User: The target is a glutaredoxin from land plants, and the binder is a nanobody. Where do they meet?

Target: MATDKVSQLISSNAVQVFTKPYCGFCRRVRQLLKELRAEFKTYDLEWEPDGREMQKALAELTGRSTVPNVFIGGKNVGGCDEITSLHEAGKLVPMLTESGALPEVVAEAQGLPISA

Starting nanobody: QVQLVETGGGLVQPGGSLRLSCTASGFTSDFGYENWVRQAPGKGLEWLSGISLFFGRTYYADSVKGRFTISRDNAKNTLYLQMNSLQPDDTAVYFCARISYGATGRLTLYWGQGTQVTVSS

In silico complex, binder last:
Amino acid sequence: MATDKVSQLISSNAVQVFTKPYCGFCRRVRQLLKELRAEFKTYDLEWEPDGREMQKALAELTGRSTVPNVFIGGKNVGGCDEITSLHEAGKLVPMLTESGALPEVVAEAQGLPISA
Amino acid sequence: QVQLVETGGGLVQPGGSLRLSCTASGFTSDFGYENWVRQAPGKGLEWLSGISLFFGRTYYADSVKGRFTISRDNAKNTLYLQMNSLQPDDTAVYFCARISYGATGRLTLYWGQGTQVTVSS
Repeated sequence: MATDKVSQLISSNAVQVFTKPYCGFCRRVRQLLKELRAEFKTYDLEWEPDGREMQKALAELTGRSTVPNVFIGGKNVGGCDEITSLHEAGKLVPMLTESGALPEVVAEAQGLPISA
Repeated sequence: QVQLVETGGGLVQPGGSLRLSCTASGFTSDFGYENWVRQAPGKGLEWLSGISLFFGRTYYADSVKGRFTISRDNAKNTLYLQMNSLQPDDTAVYFCARISYGATGRLTLYWGQGTQVTVSS
């Protein structure tokens, strides 16, 4: 079911982005994540066969039907404006790191006493 | 300014249980990792378990998986380690250690003073 699939995607991936083709805000979010070298997954709500059911499930789950719709560590962060605001506040990189989206940084932090 | 204070150590018999606490104060970041690390007499440091501060994910060394449980009460800024089925080779000083993010992602390591755990018949 779409509700279960949404839950599986957001829980399985450090960063999950729900997108549509030809979406400028989706492109900006993806570019920012690439520049930060974050691991992320996208799910296309237009091209995937279950995209309509998935979008409905996302709206029920989050109150948001728009794209991009971004989850980090299972938490709904919102869209392009929200991600940009987190980055400008200095919070995006720490959040990405804790979620596992920056695996080299996480491995170093977890490996106490690594270089302590 | 910043401080980590461990409590709850003591003497227990083999097979017993003990819960350690570590209260954090003075830290301003919502992100990072808090950890339990021990040092047995004449031995090096051994990492046991960690918890991420924002998402609450837990991590365990294989040597303690199933016997030890890490948790955190965020309202009290207090980290816990529940230790079950203790054996004499668990005798050590147990330290709380925190890795906190600074500006621009710099990680800084902070240590508590440690609390002694002795498992003896």

Advisor: The site centres on the target's helical stretch from K91 to S99, with I72, G73 and K75 alongside, and extends toward its C-terminal tail. Numbering is sequential along each chain, without an antibody scheme. Every structure and binding effect described here is computed rather than measured.

User: What does R57L do?

Advisor: The binder's R57, in CDR2, rests against target S99 and hydrogen-bonds to its backbone. With leucine, predicted affinity falls. This candidate has no reliable bound structure, but leucine's side chain cannot donate that hydrogen bond, which may explain the loss.

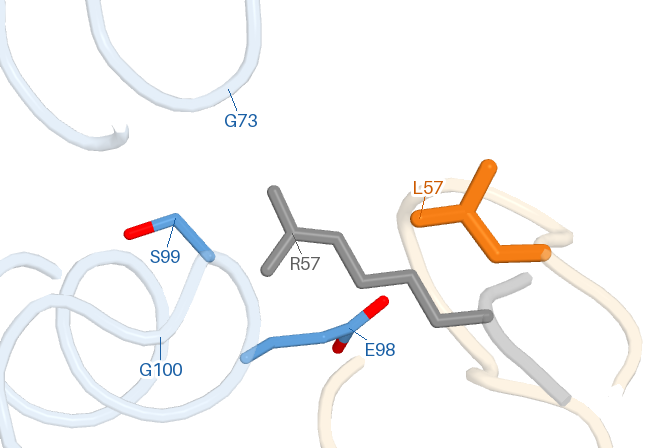
R57L is shown near target G73, E98, S99 and G100, with the old side chain gray, the new one orange and target residues blue. Dashes in these pictures mark polar contacts in a single prediction; the description keeps to bonds found in a majority of the models.

User: What about F55W?

Advisor: F55 in CDR2 nestles among target I72, G73, M95, E98 and S99, and its backbone hydrogen-bonds to E98. The mutation is expected to reduce affinity sharply. The binder's placement becomes uncertain, and tryptophan's double ring may be too bulky for this space between strand and helix.

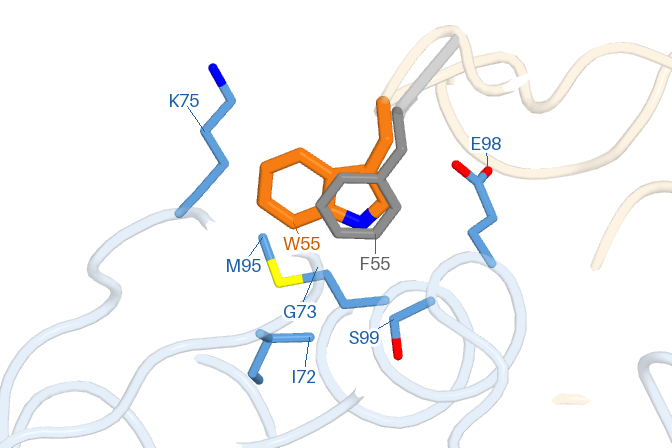
F55W is shown with target I72, G73, K75, M95, E98 and S99.

User: And F31M?

Advisor: F31 in CDR1 lies against target K91, P94 and M95. Predicted affinity falls steeply, and no dependable pose emerges. Methionine is also hydrophobic, but its flexible chain probably covers this helical surface less well than a flat ring.

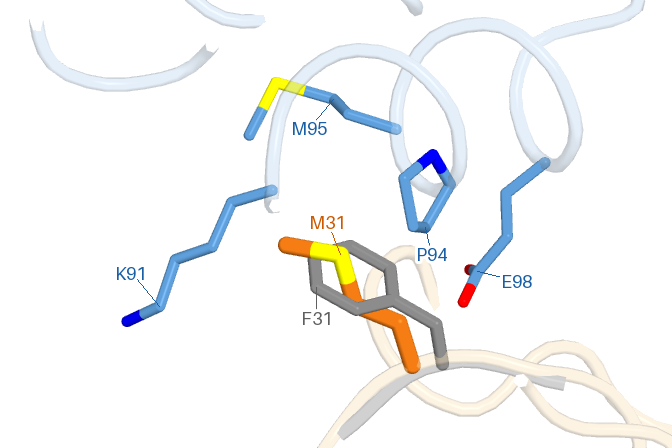
F31M is shown with target K91, P94, M95 and E98.

User: How does R57S fare?

Advisor: It replaces the CDR2 arginine that touches target S99 and bonds to its backbone. Serine is expected to reduce affinity greatly, more than leucine does. The new contacts are uncertain. Plausibly both replacements lose the hydrogen bond, while the small serine also gives up packing that leucine partly preserves.

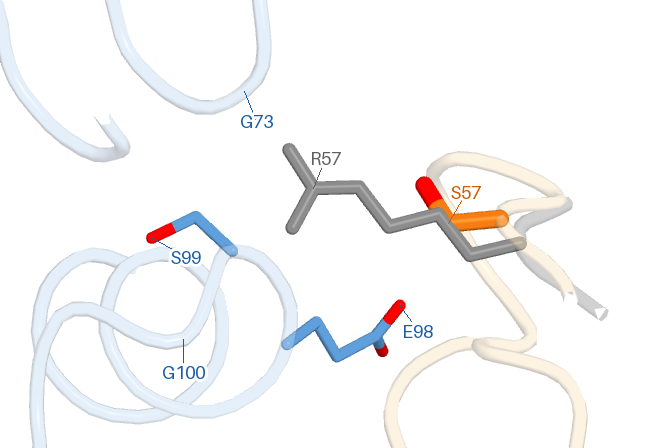
R57S is shown near target G73, E98, S99 and G100.

User: What happens with F55T?

Advisor: This removes the CDR2 ring lying between target I72 and G73 on one side and M95, E98 and S99 on the other. Predicted affinity falls a long way, with no trustworthy pose. Threonine is probably too small and polar to fill the space. Together with tryptophan, it suggests a close fit to phenylalanine.

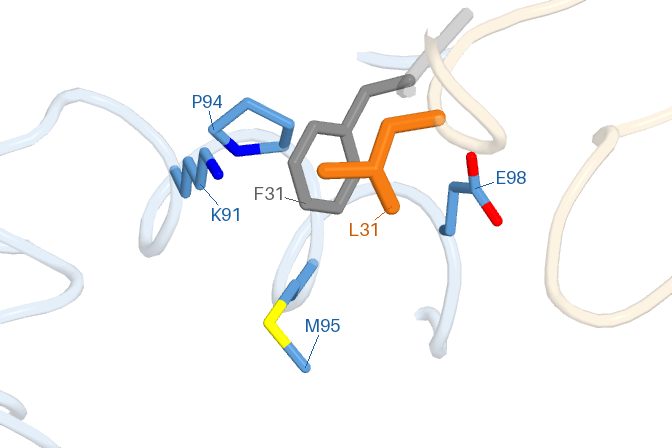
F31L, a separate mutation, is shown with target K91, P94, M95 and E98.

User: And that candidate, F31L?

Advisor: It replaces the CDR1 ring on target K91, P94 and M95. Leucine is expected to reduce affinity sharply, and its contacts cannot be assigned with confidence. As with methionine, hydrophobicity alone seems insufficient here. The starting nanobody remains the best design so far.

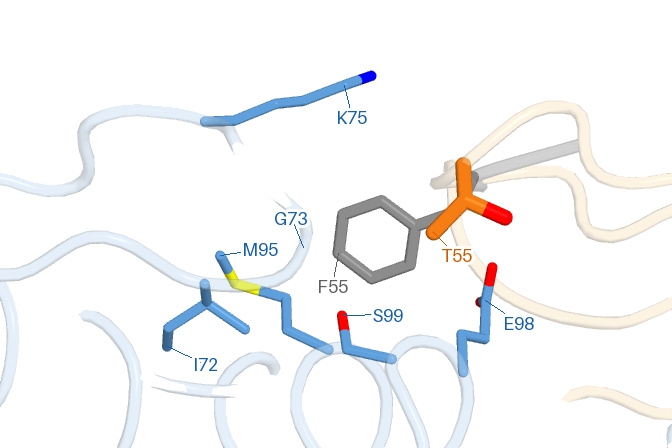
The earlier mutation F55T is shown with target I72, G73, K75, M95, E98 and S99.

User: What does D30E do?

Advisor: D30 in CDR1 only grazes target E98. With glutamate, predicted affinity rises, making this the best design so far. E30 forms a salt bridge with target K91. The charge is unchanged, so the extra methylene probably supplies the reach needed to meet the lysine.

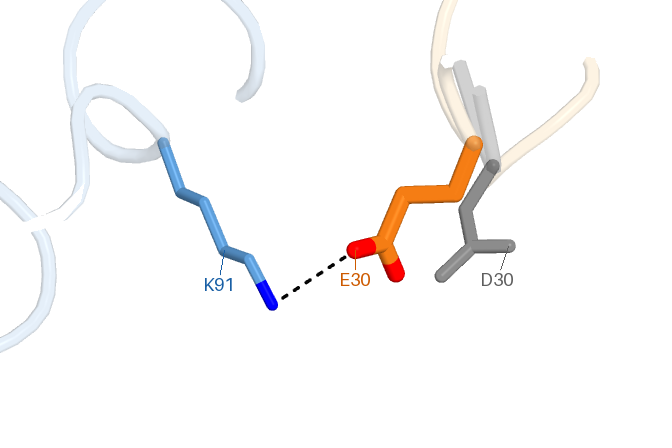
D30E is shown with target K91.

User: With E30 carried forward, what about S100D?

Advisor: S100 in CDR3 has no lasting contact with the target. The mutation is expected to enhance affinity and joins the best design so far. D100 makes no lasting contact either, but the binder's Y101 gains packing against target T97 and E98, and its A103 against target G90, while its Y33 loses packing against E98. The effect appears indirect, perhaps through the shape of CDR3.

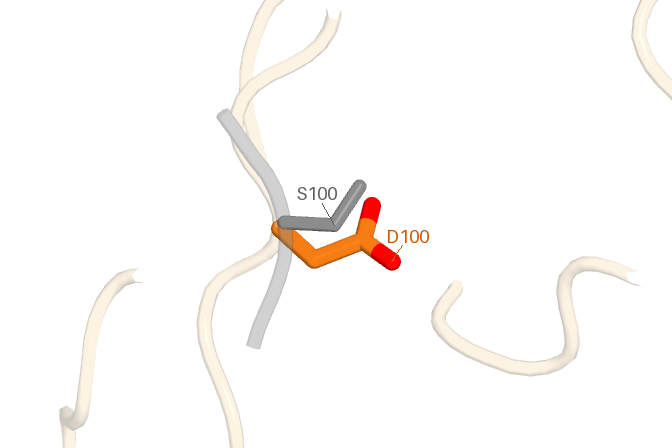
S100D is shown with no target residue close enough to draw.

User: How does F54M compare?

Advisor: F54 in CDR2 leans on target K75 and M95, with its backbone hydrogen-bonded to target E98. Predicted affinity falls steeply. There is no reliable pose to inspect, but a broad ring likely covers the target's methionine and the hydrocarbon part of its lysine better than a narrow chain can.

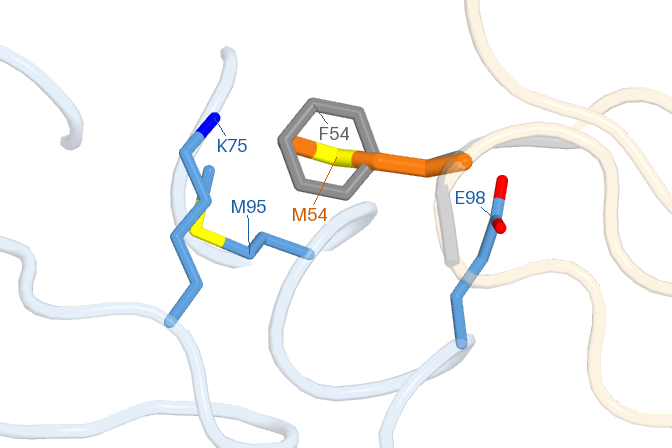
F54M is shown with target K75, M95 and E98.

User: And Y101N?

Advisor: Y101 in CDR3 spans target P94, T97 and E98. Asparagine is expected to reduce affinity. N101 retains only the P94 contact, and the binder's L107 loses its packing against target V105 and E108. The shorter side chain covers less of the helix and may leave the loop less well supported.

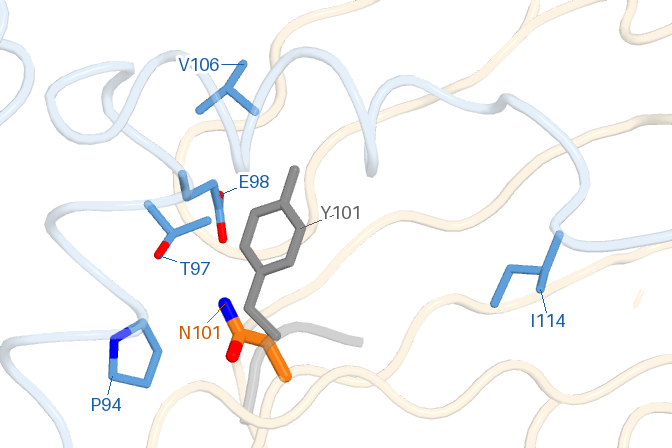
Y101N is shown with target P94, T97, E98, V106 and I114.

User: What happens with Y59H?

Advisor: Y59 in CDR2 touches target Q110 in the starting nanobody but has no persistent contact in the best design so far. Predicted affinity is about unchanged, so tyrosine stays. H59 just brushes target A116, and the binder's L107 loses contact with target E108. Position 59 seems peripheral.

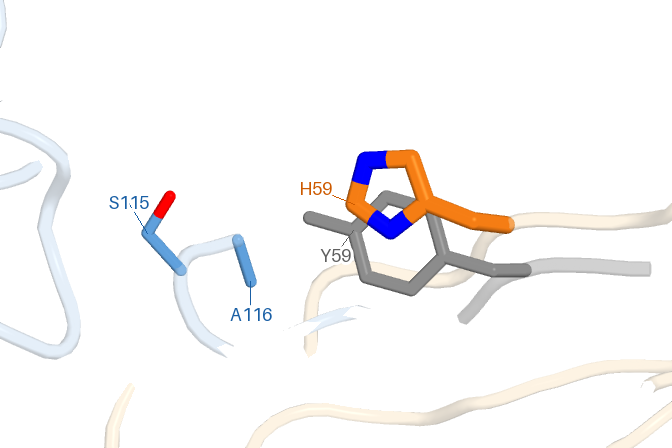
Y59H is shown with target S115 and A116.

User: What about F31H?

Advisor: F31 still covers target K91, P94 and M95. Predicted affinity falls. H31 contacts target P94, M95 and E98 and hydrogen-bonds to E98, but the binder loses E30's salt bridge to target K91 and L107's contact with target A109. Histidine's flat ring may preserve a fit that methionine and leucine cannot, while being too small or polar to replace phenylalanine fully.

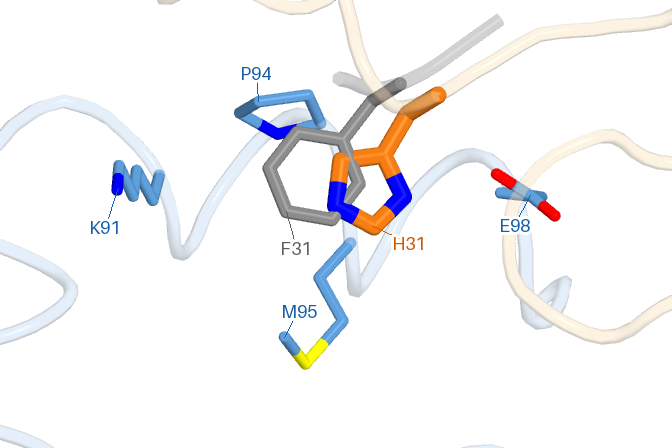
F31H is shown with target K91, P94, M95 and E98.

User: How does T104D fare?

Advisor: T104 in CDR3 makes only glancing contact with target V93. Predicted affinity holds roughly level, and the mutation is not kept. D104 has no consistent partner on the target, so probably little is lost and the new charge adds little.

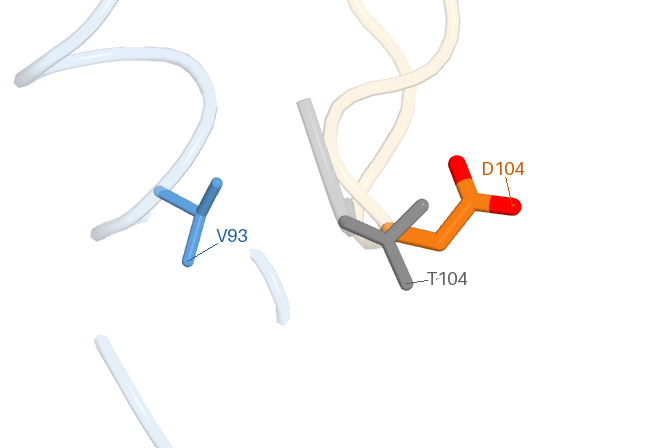
T104D is shown with target V93.

User: And Y33F?

Advisor: Y33 in CDR1 now only skims target E98 and S115. The mutation is expected to leave affinity much the same, and tyrosine stays. F33 makes no sustained contact, suggesting that the hydroxyl and those light touches contribute little.

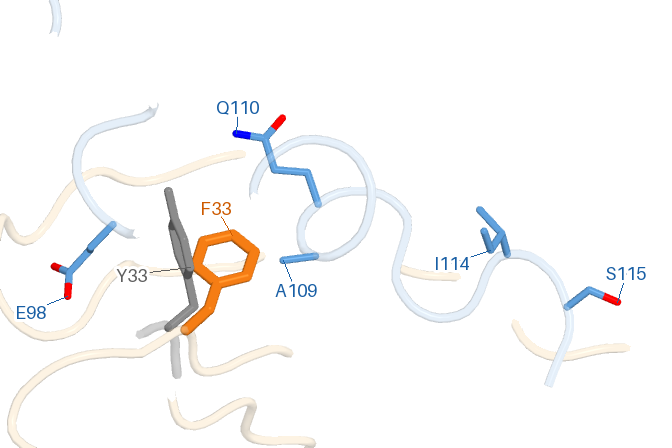
Y33F is shown with target E98, A109, Q110, I114 and S115.

User: What does G32H do?

Advisor: G32 in CDR1 hydrogen-bonds through its backbone to target E98. Histidine is expected to reduce affinity greatly. H32 holds no stable contact, and the binder's E30, F31 and F54 lose contacts with target K91, M95 and K75 respectively, although F54 gains packing against E98. Having no side chain, glycine probably permits a close approach or backbone shape on which its neighbours depend.

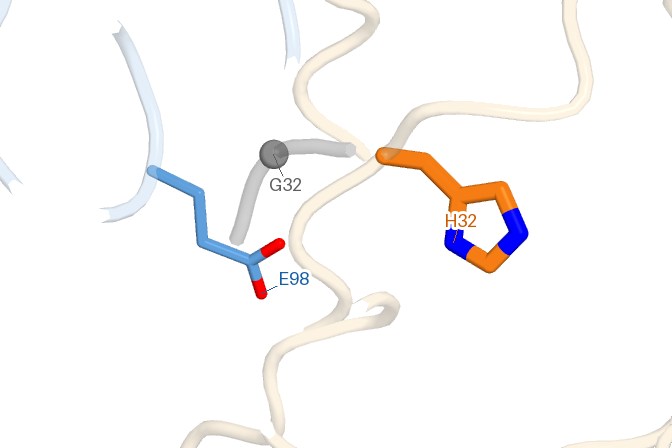
G32H is shown with target E98.

User: How does Y59F compare?

Advisor: Y59 in CDR2 still lacks a regular partner on the target. Predicted affinity hardly moves, and the candidate is not kept. F59 also lacks a partner, yet the pose shifts. The binder's Y101 and L107 pick up target E104, while L107 leaves target E108 and A109 and the binder's I99 leaves target L112. These changes may offset each other, and the contacts do not explain the shift.

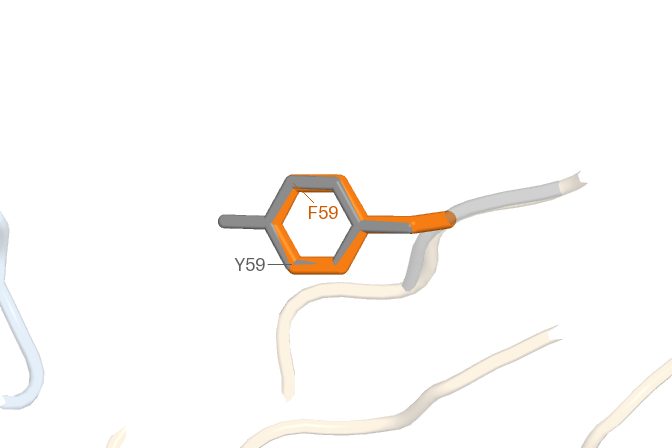
Y59F is shown with the old binder laid onto the new pose and no target residue close enough to draw.

User: What about L53T?

Advisor: L53 in CDR2 hydrogen-bonds to target E98 through its backbone. Predicted affinity rises, and the mutation is kept. T53 makes the same bond, so the contacts do not account for the gain. A smaller, more polar, beta-branched side chain might suit the loop better.

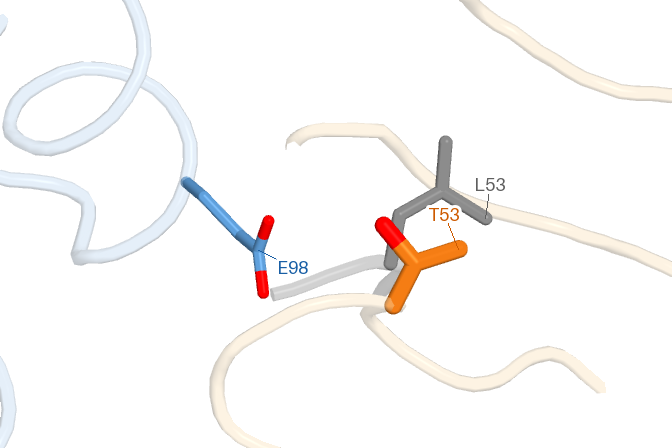
L53T is shown with target E98.

User: Which candidate is best overall?

Advisor: The one combining D30E, L53T and S100D, whose predicted affinity is far above that of the starting nanobody and whose interface is modelled with confidence.

Final nanobody: QVQLVETGGGLVQPGGSLRLSCTASGFTSEFGYENWVRQAPGKGLEWLSGISTFFGRTYYADSVKGRFTISRDNAKNTLYLQMNSLQPDDTAVYFCARIDYGATGRLTLYWGQGTQVTVSS

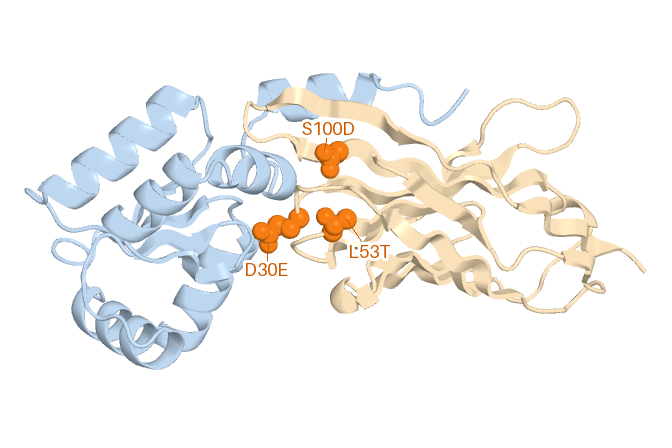
The whole final complex is shown with the target pale blue, the binder pale orange and the binder's E30, T53 and D100 side chains as orange spheres.

User: What does this target want from a binder?

Advisor: The predictions favor hydrogen bonds around target E98, flanked by aromatic packing. The bonds come from the binder's S52 side chain and the backbones of G32, T53, F54 and F55. Phenylalanine is preferred at binder position 31 against target K91, P94 and M95, at 54 against target K75 and M95, and at 55 between target I72 and the helix.

Around that core, they favor glutamate at binder position 30 to reach target K91, arginine at 57 for the backbone of target S99, and tyrosine at 101 across target P94, T97 and E98. The binder's T53 and D100 seem to help indirectly. In the final model, its I99, L107 and L109 and framework V37, L45, W47 and W111 also hold the target's C-terminal stretch, though no mutation tests them.

The predictions argue against adding bulk at binder position 32, shortening 57 or 101, or replacing the three phenylalanines, even with other hydrophobic residues. Positions 33, 59 and 104 tolerate the mutations tried, with no clear gain in predicted affinity.